Side-chain preferences of a nanobody against an Alphabaculovirus endonuclease

The surface covered by the nanobody lay across helices, strands and loops of an Alphabaculovirus endonuclease, and mixed hydrophobic side chains with polar and charged ones. All structures and outcomes described here were predicted by computation, and none was measured.

Target sequence: MRHQSLYALYIIKTASRQYYTGISKNISQRFRQHQSGRGAKFLRSKTDLQLVYCSQNILCLGCALRVERRLKKRPISFKLKLIDRLINLEQLISFDCERNLCRK

Starting nanobody: QVQLVESGGGLVQAGGSLRLSCAASGFTIRYNEMAWYRQAPGKEREWVAAIEALDDSTKYADSVKGRFTISRDNAKNTVYLQMNSLKPEDTAVYYCYVTLASDYWGQGTQVTVSA

Predicted starting complex, target first:
């Protein structure tokens, strides 16, 4: 409940096996936007979107952007391991939040 | 690690009811489509029912519509299959299923419906 101001990281799988990484304070609303074609440009032409990974809403914007950037720099095999819970989110960045804004 | 564990199978007379449970661990079911499949002896595994991520929209195979209900309890991270008006042709091993990057199956629970 108090976590609505914090971000979660998520991954969407398309029918063509493409994987889109995003961050949002409200994944349910954002996913509906993607499904309806009102979300990210990359996803507007894609069908059968599937939400295959969600973190908890524990990241401040700065940390969410850092995690998102680092995940995008990793090979696809790393992303697949995260989706299958073979690795965890902490392996992308230190969770020492420099501004002490995470966890709320 | 992703794990699915089914329970609740057993022997029941035709016309009876049974409730299957699938306890999930290693991921959160709320954000993932969950499904039930079944496999009768000598037959291919077939899809039975699914519940969509987030909004609990449900889909059913024609052979079970009106008799089976899929549901979930996000707090318990558990998916259910309520089976009513059971018939001998419902006899099968029932499997819980999720696809993430890989496909994950439970070990299955046996349902046997006697005439």
């Amino acid at each position: 409940m108090r976590h609505q101001s914090l971000y979660a990281l998520y991954i969407i799988k398309t029918a063509s096996r493409q994987y889109y990484t995003g961050i949002s304070k409200n994944i349910s609303q954002r996913f509906r936007q993607h499904q309806s074609g009102r979300g990210a440009k990359f996803l507007r032409s894609k069908t059968d979107l599937q939400l295959v990974y969600c973190s908890q809403n524990i990241l401040c914007l700065g940390c969410a952007l850092r995690v998102e950037r680092r995940l995008k720099k990793r090979p696809i095999s790393f992303k697949l391991k995260l989706i299958d819970r073979l690795i965890n989110l902490e392996q992308l960045i230190s969770f020492d939040c420099e501004r002490n804004l995470c966890r709320k | 690690q992703v794990q699915l564990v089914e329970s609740g199978g057993g022997l029941v007379q035709a016309g009876g009811s049974l409730r299957l449970s699938c306890a999930a661990s290693g991921f959160t079911i709320r954000y993932n489509e969950m499904a039930w499949y079944r496999q009768a002896p000598g037959k291919e595994r077939e899809w039975v029912a699914a519940i969509e991520a987030l909004d609990d929209s449900t889909k059913y195979a024609d052979s079970v519509k009106g008799r089976f209900t899929i549901s979930r309890d996000n707090a318990k991270n558990t998916v259910y299959l309520q089976m009513n008006s059971l018939k001998p042709e419902d006899t099968a091993v029932y499997y819980c299923y999720v696809t993430l990057a890989s496909d994950y199956w439970g070990q299955g629970t046996q349902v046997t419906v006697s005439a």

Residues are numbered sequentially along each chain, without an antibody numbering scheme. In each round, a script mutated the nanobody's parent sequence, the best design so far, and the variant was compared with that parent.

1. Y31F/A53P was predicted to bind more weakly than the starting design. The mutations removed a hydroxyl from CDR1 and placed a rigid proline in CDR2. Neither design could be placed reliably on the target, so contacts offered no explanation. The starting design remained the parent.

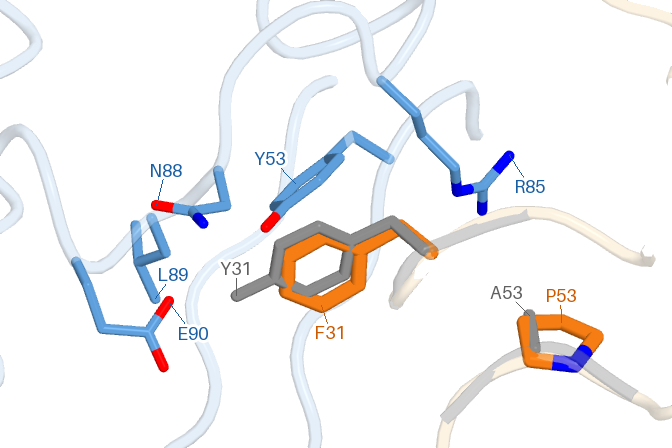
Y31F/A53P near target Y53, R85 and N88, with old side chains in gray, new ones in orange and target residues in blue. Here and below, any dashes link polar atoms that lie close in one sampled model; a bond that most other predictions lack is treated as absent in the text.

2. N32L, in CDR1, greatly improved predicted binding. The nanobody now took up a well-defined position, with its new leucine against V52 on a target strand. Exchanging a polar amide for a hydrocarbon side chain probably gave that valine a suitable hydrophobic partner. This variant became the parent sequence.

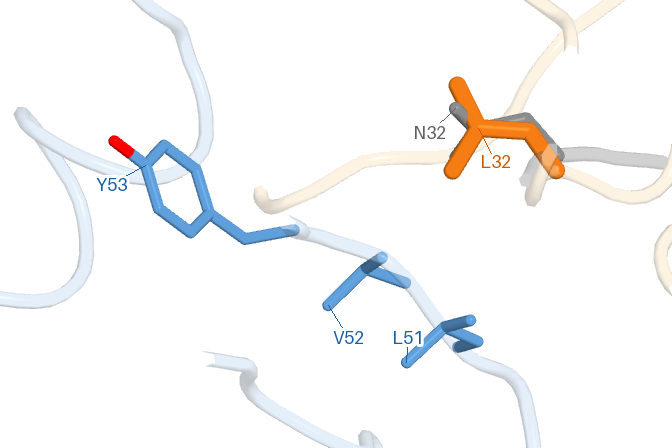
N32L beside target L51, V52 and Y53.

3. L100V/Y104K, both in CDR3, was predicted to bind far worse and was discarded. In the parent, L100 had made a backbone hydrogen bond to target K13 and rested against target I83, while Y104 both touched and hydrogen-bonded to target D84. The variant had no dependable binding mode. Lysine's charge might have suited the aspartate, but it came at the cost of the aromatic ring, and alongside a shorter side chain at 100.

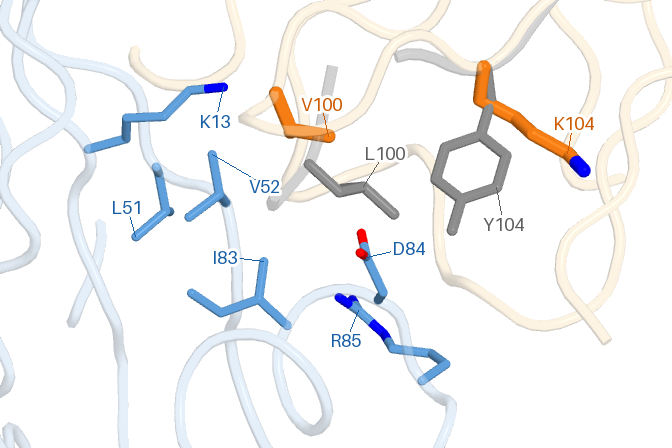
L100V/Y104K overlaid on the parent pose, with target K13, I83 and D84.

4. Y31T/L54W was expected to hurt considerably and was not kept. In CDR1, threonine touched target C54 as tyrosine had. In CDR2, tryptophan retained the leucine's contacts with target S28 and L51 but lost target F31, and nanobody F27 parted from target R85. The bulky indole may have fitted poorly, although losing the ring at 31 could also have mattered.

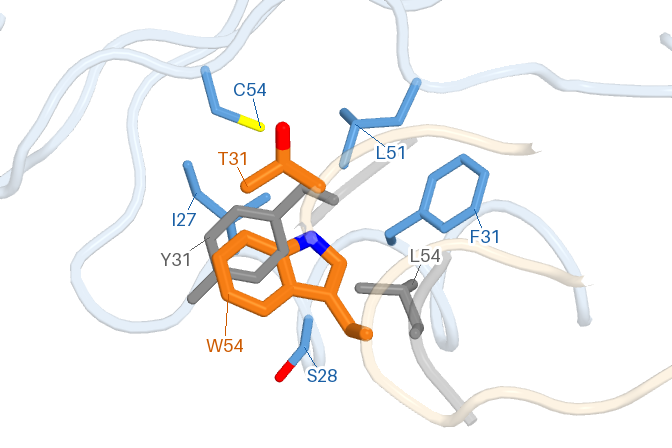
Y31T/L54W among target S28, F31, L51 and C54.

5. Y31F/E33R was predicted to bind more tightly. Nanobody F31 preserved the contact with target C54. Nearby in CDR1, E33 had only grazed target Q50, whereas arginine lay against it and formed a salt bridge with target D48. Nanobody L54 lost contact with target S28. Charge reversal beside an acidic loop was a plausible source of the gain, though it was not tested alone. Both mutations were carried forward.

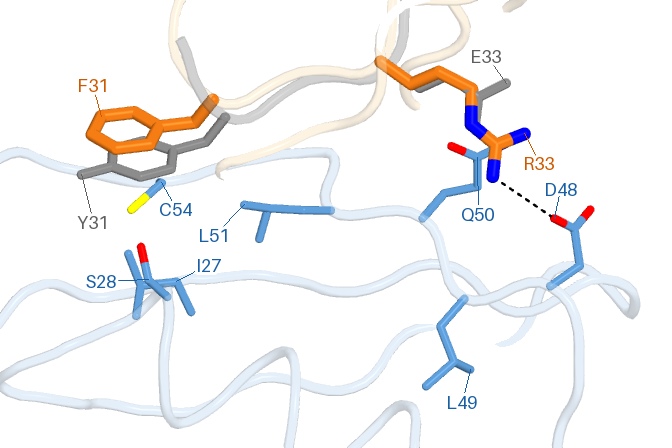
Y31F/E33R with target D48, Q50 and C54.

6. R33Y/A101I sharply reduced predicted binding, leaving the nanobody's placement uncertain. Tyrosine could not reproduce the salt bridge to target D48. In CDR3, A101 had nestled against target L80 and I83, with a backbone hydrogen bond to target D84, and a branched side chain may have disturbed that close approach. The parent was retained.

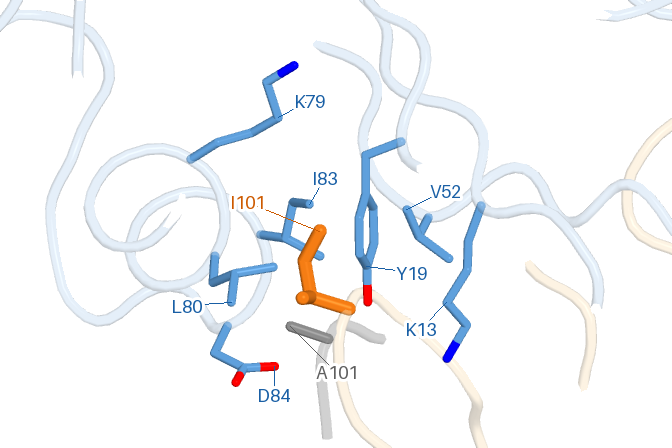
A101I overlaid on the parent pose, with target L80, I83 and D84.

7. T99W/A101V was also predicted to be very harmful, and no reliable pose emerged. Tryptophan removed the CDR3 threonine that had hydrogen-bonded to target K13, while valine enlarged the side chain facing target L80 and I83. Either could have been responsible, and neither was adopted.

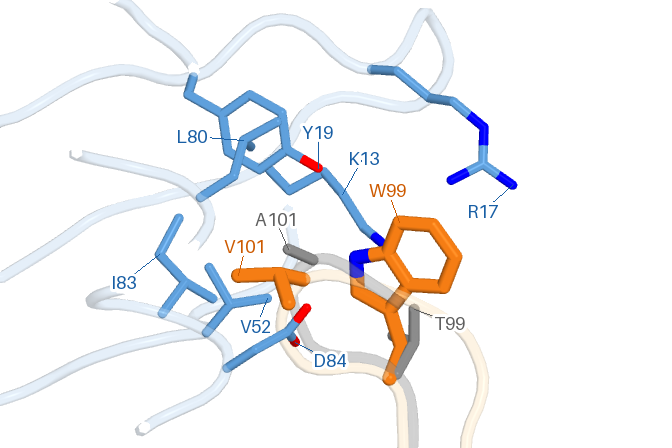
T99W/A101V overlaid on the parent pose, with target K13, L80 and I83.

8. T99N was predicted to bind much more weakly and was rejected. The hydrogen bond to target K13 gave way to a backbone hydrogen bond with target Q50, and the nanobody shifted. Polarity alone thus seemed insufficient, and the precise placement of threonine's hydroxyl probably mattered.

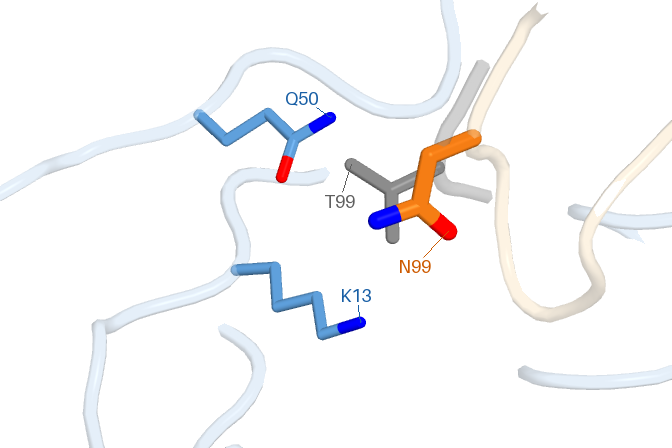
T99N with target K13 and Q50.

9. L100I was predicted to bind worse, so leucine stayed. Isoleucine kept the backbone hydrogen bond to target K13 and the contact with target I83, and also reached target V52. These contacts did not explain the decline, although branching next to the backbone may have suited the loop less well.

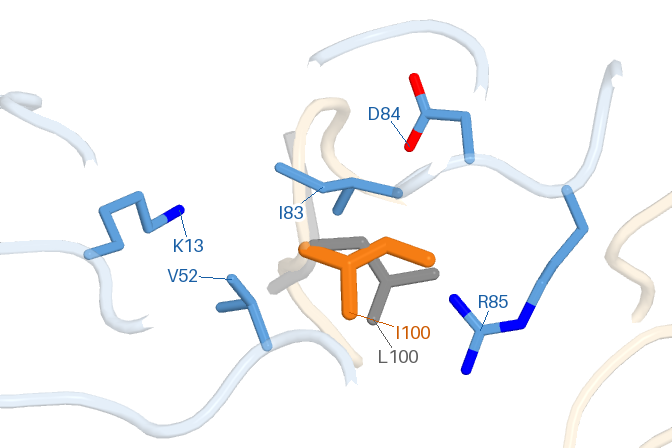
L100I with target K13, V52 and I83.

10. With D55L/L100E, predicted binding was heavily reduced and the pose became unreliable. The first mutation removed a CDR2 salt bridge to target R32, and the second put a carboxylate where leucine had met target I83. Both were chemically unpromising, but their effects could not be separated. The pair was dropped.

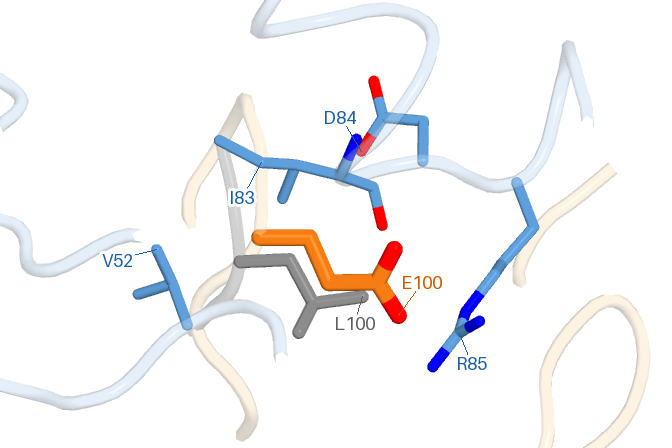
L100E with target V52, I83, D84 and R85.

11. G26N left predicted binding essentially unchanged. Glycine and asparagine alike only brushed target R85, suggesting that this CDR1 position lay at the rim of the interface, where an amide had little to engage. The parent kept its glycine.

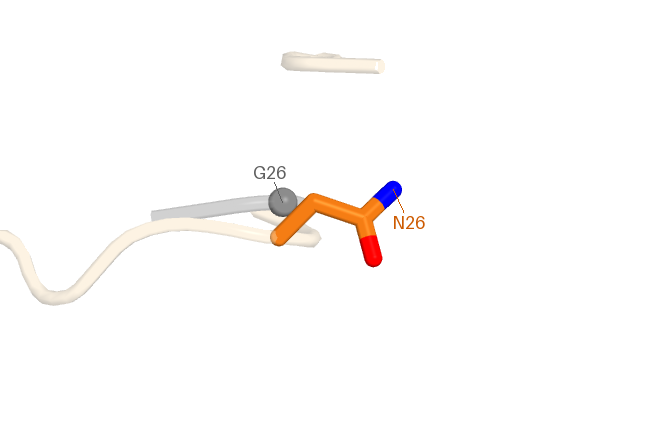
G26N, with no target residue close enough to be drawn.

12. F27A/L32S was predicted to bind far more weakly and was set aside. Shrinking these CDR1 side chains left A27 scarcely touching target R85, against which phenylalanine had packed. S32 lost target V52 and only skimmed target L51. Nanobody L100 gained contact with that valine, evidently without compensating. Together with round 2, this suggested a need for hydrophobic bulk at 32, though F27A may have contributed.

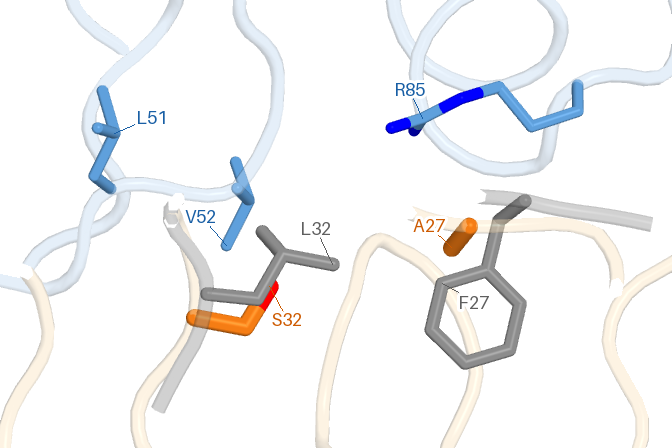
F27A/L32S with target L51, V52 and R85.

13. L100H was expected to hurt badly, and the nanobody no longer settled convincingly on the target. A flat, polar imidazole was probably a poor substitute for leucine against target I83. This single mutation showed how sensitive the position was in the model, and it was not kept.

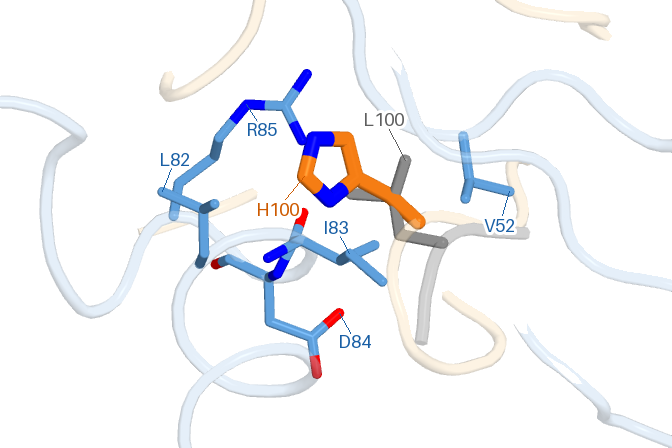
L100H overlaid on the parent pose, with target V52, I83 and D84.

14. L100Y/D103N was predicted to bind much worse, again without a trustworthy pose. D103, in CDR3, had made only marginal contact with target R17. The large tyrosine facing target I83 was therefore the likelier cause, although the lost negative charge could not be excluded. The parent stood.

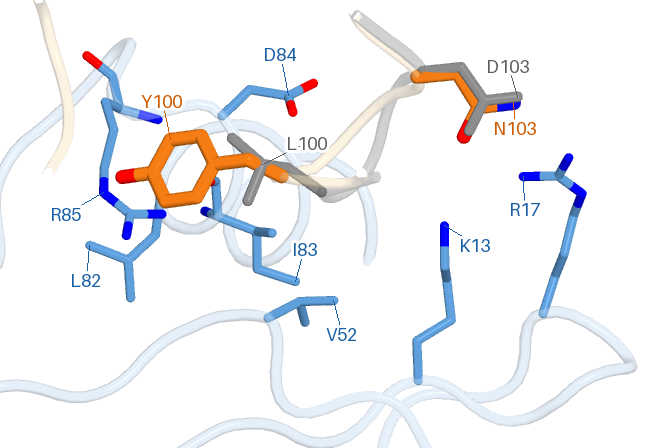
L100Y/D103N overlaid on the parent pose, with target K13, R17 and I83.

15. L54I/A101Y strongly reduced predicted binding and was discarded. Leucine at 54 had touched target I27, F31 and L51, whereas isoleucine touched target S28 and F31. Y101 kept alanine's interactions and added packing against target Y19 and D84. The broader CDR3 contact thus brought no net gain, perhaps because the ring strained the loop or because the CDR2 change outweighed it.

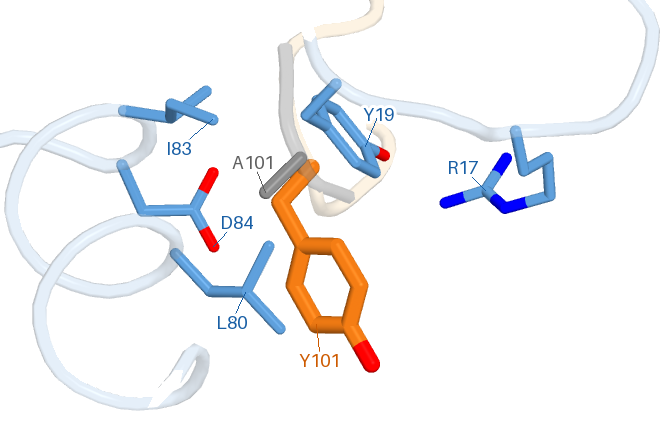
A101Y with target Y19, L80, I83 and D84.

16. A53P/L54G was predicted to be helpful and was adopted. In CDR2, A53 had lacked any consistent contact, while proline lightly touched target F31, Q35, L49 and Q50. Glycine gave up the leucine's packing and only brushed target F31 and Q35. Nanobody F31 left target C54 for target S28 and F31, nanobody F27 lost target R85, and nanobody R30 approached the like-charged target R32. Removing the leucine may have made room for the CDR1 ring, with proline shaping the turn, but neither mutation was tested alone.

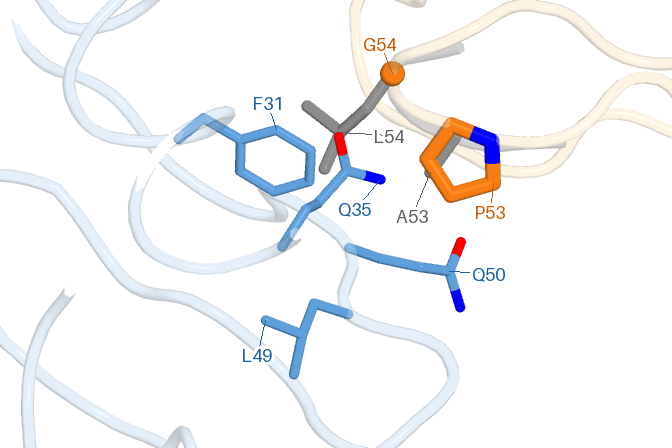
A53P/L54G with target F31, Q35, L49 and Q50.

The best design overall came from round 16 and carried Y31F/N32L/E33R/A53P/L54G. It had a confidently modelled interface and was predicted to bind far better than the starting nanobody.

Final nanobody: QVQLVESGGGLVQAGGSLRLSCAASGFTIRFLRMAWYRQAPGKEREWVAAIEPGDDSTKYADSVKGRFTISRDNAKNTVYLQMNSLKPEDTAVYYCYVTLASDYWGQGTQVTVSA

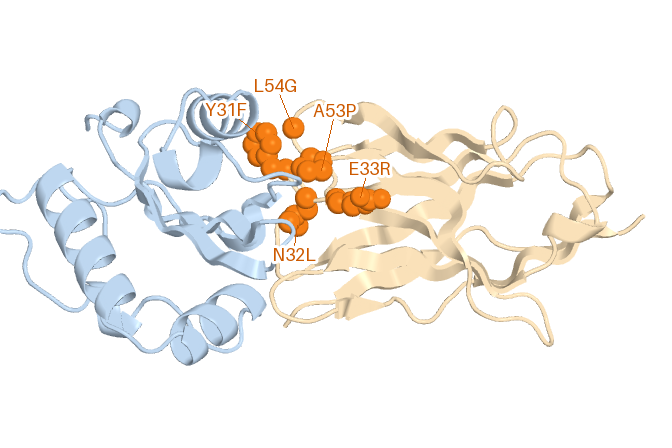
The final complex, with the target in pale blue, the nanobody in pale orange and side chains that differ from the start as orange spheres.

The predictions favored a binder that gripped this surface mainly through CDR1 and CDR3. In CDR1, they favored leucine at 32 against target L51 and V52, and phenylalanine at 31 against target S28, F31 and L51, with a backbone hydrogen bond to the last. Arginine was preferred at 33, although the final model showed its backbone bonding to target Q50 rather than the earlier salt bridge. In CDR2, a compact proline and glycine pair was favored at 53 and 54.

In CDR3, the predictions favored threonine at 99 for target K13, and leucine at 100, which in the final model packed against target V52 and bonded to K13 through its backbone. A small alanine at 101 suited target L80 and I83. The backbone there, together with nanobody S102 and Y104, hydrogen-bonded to target D84. The predictions argued against replacing T99 or L100, even conservatively, and against polar residues at 32. Larger side chains at 54 or 101 also appeared best avoided, although these were only tried alongside other mutations.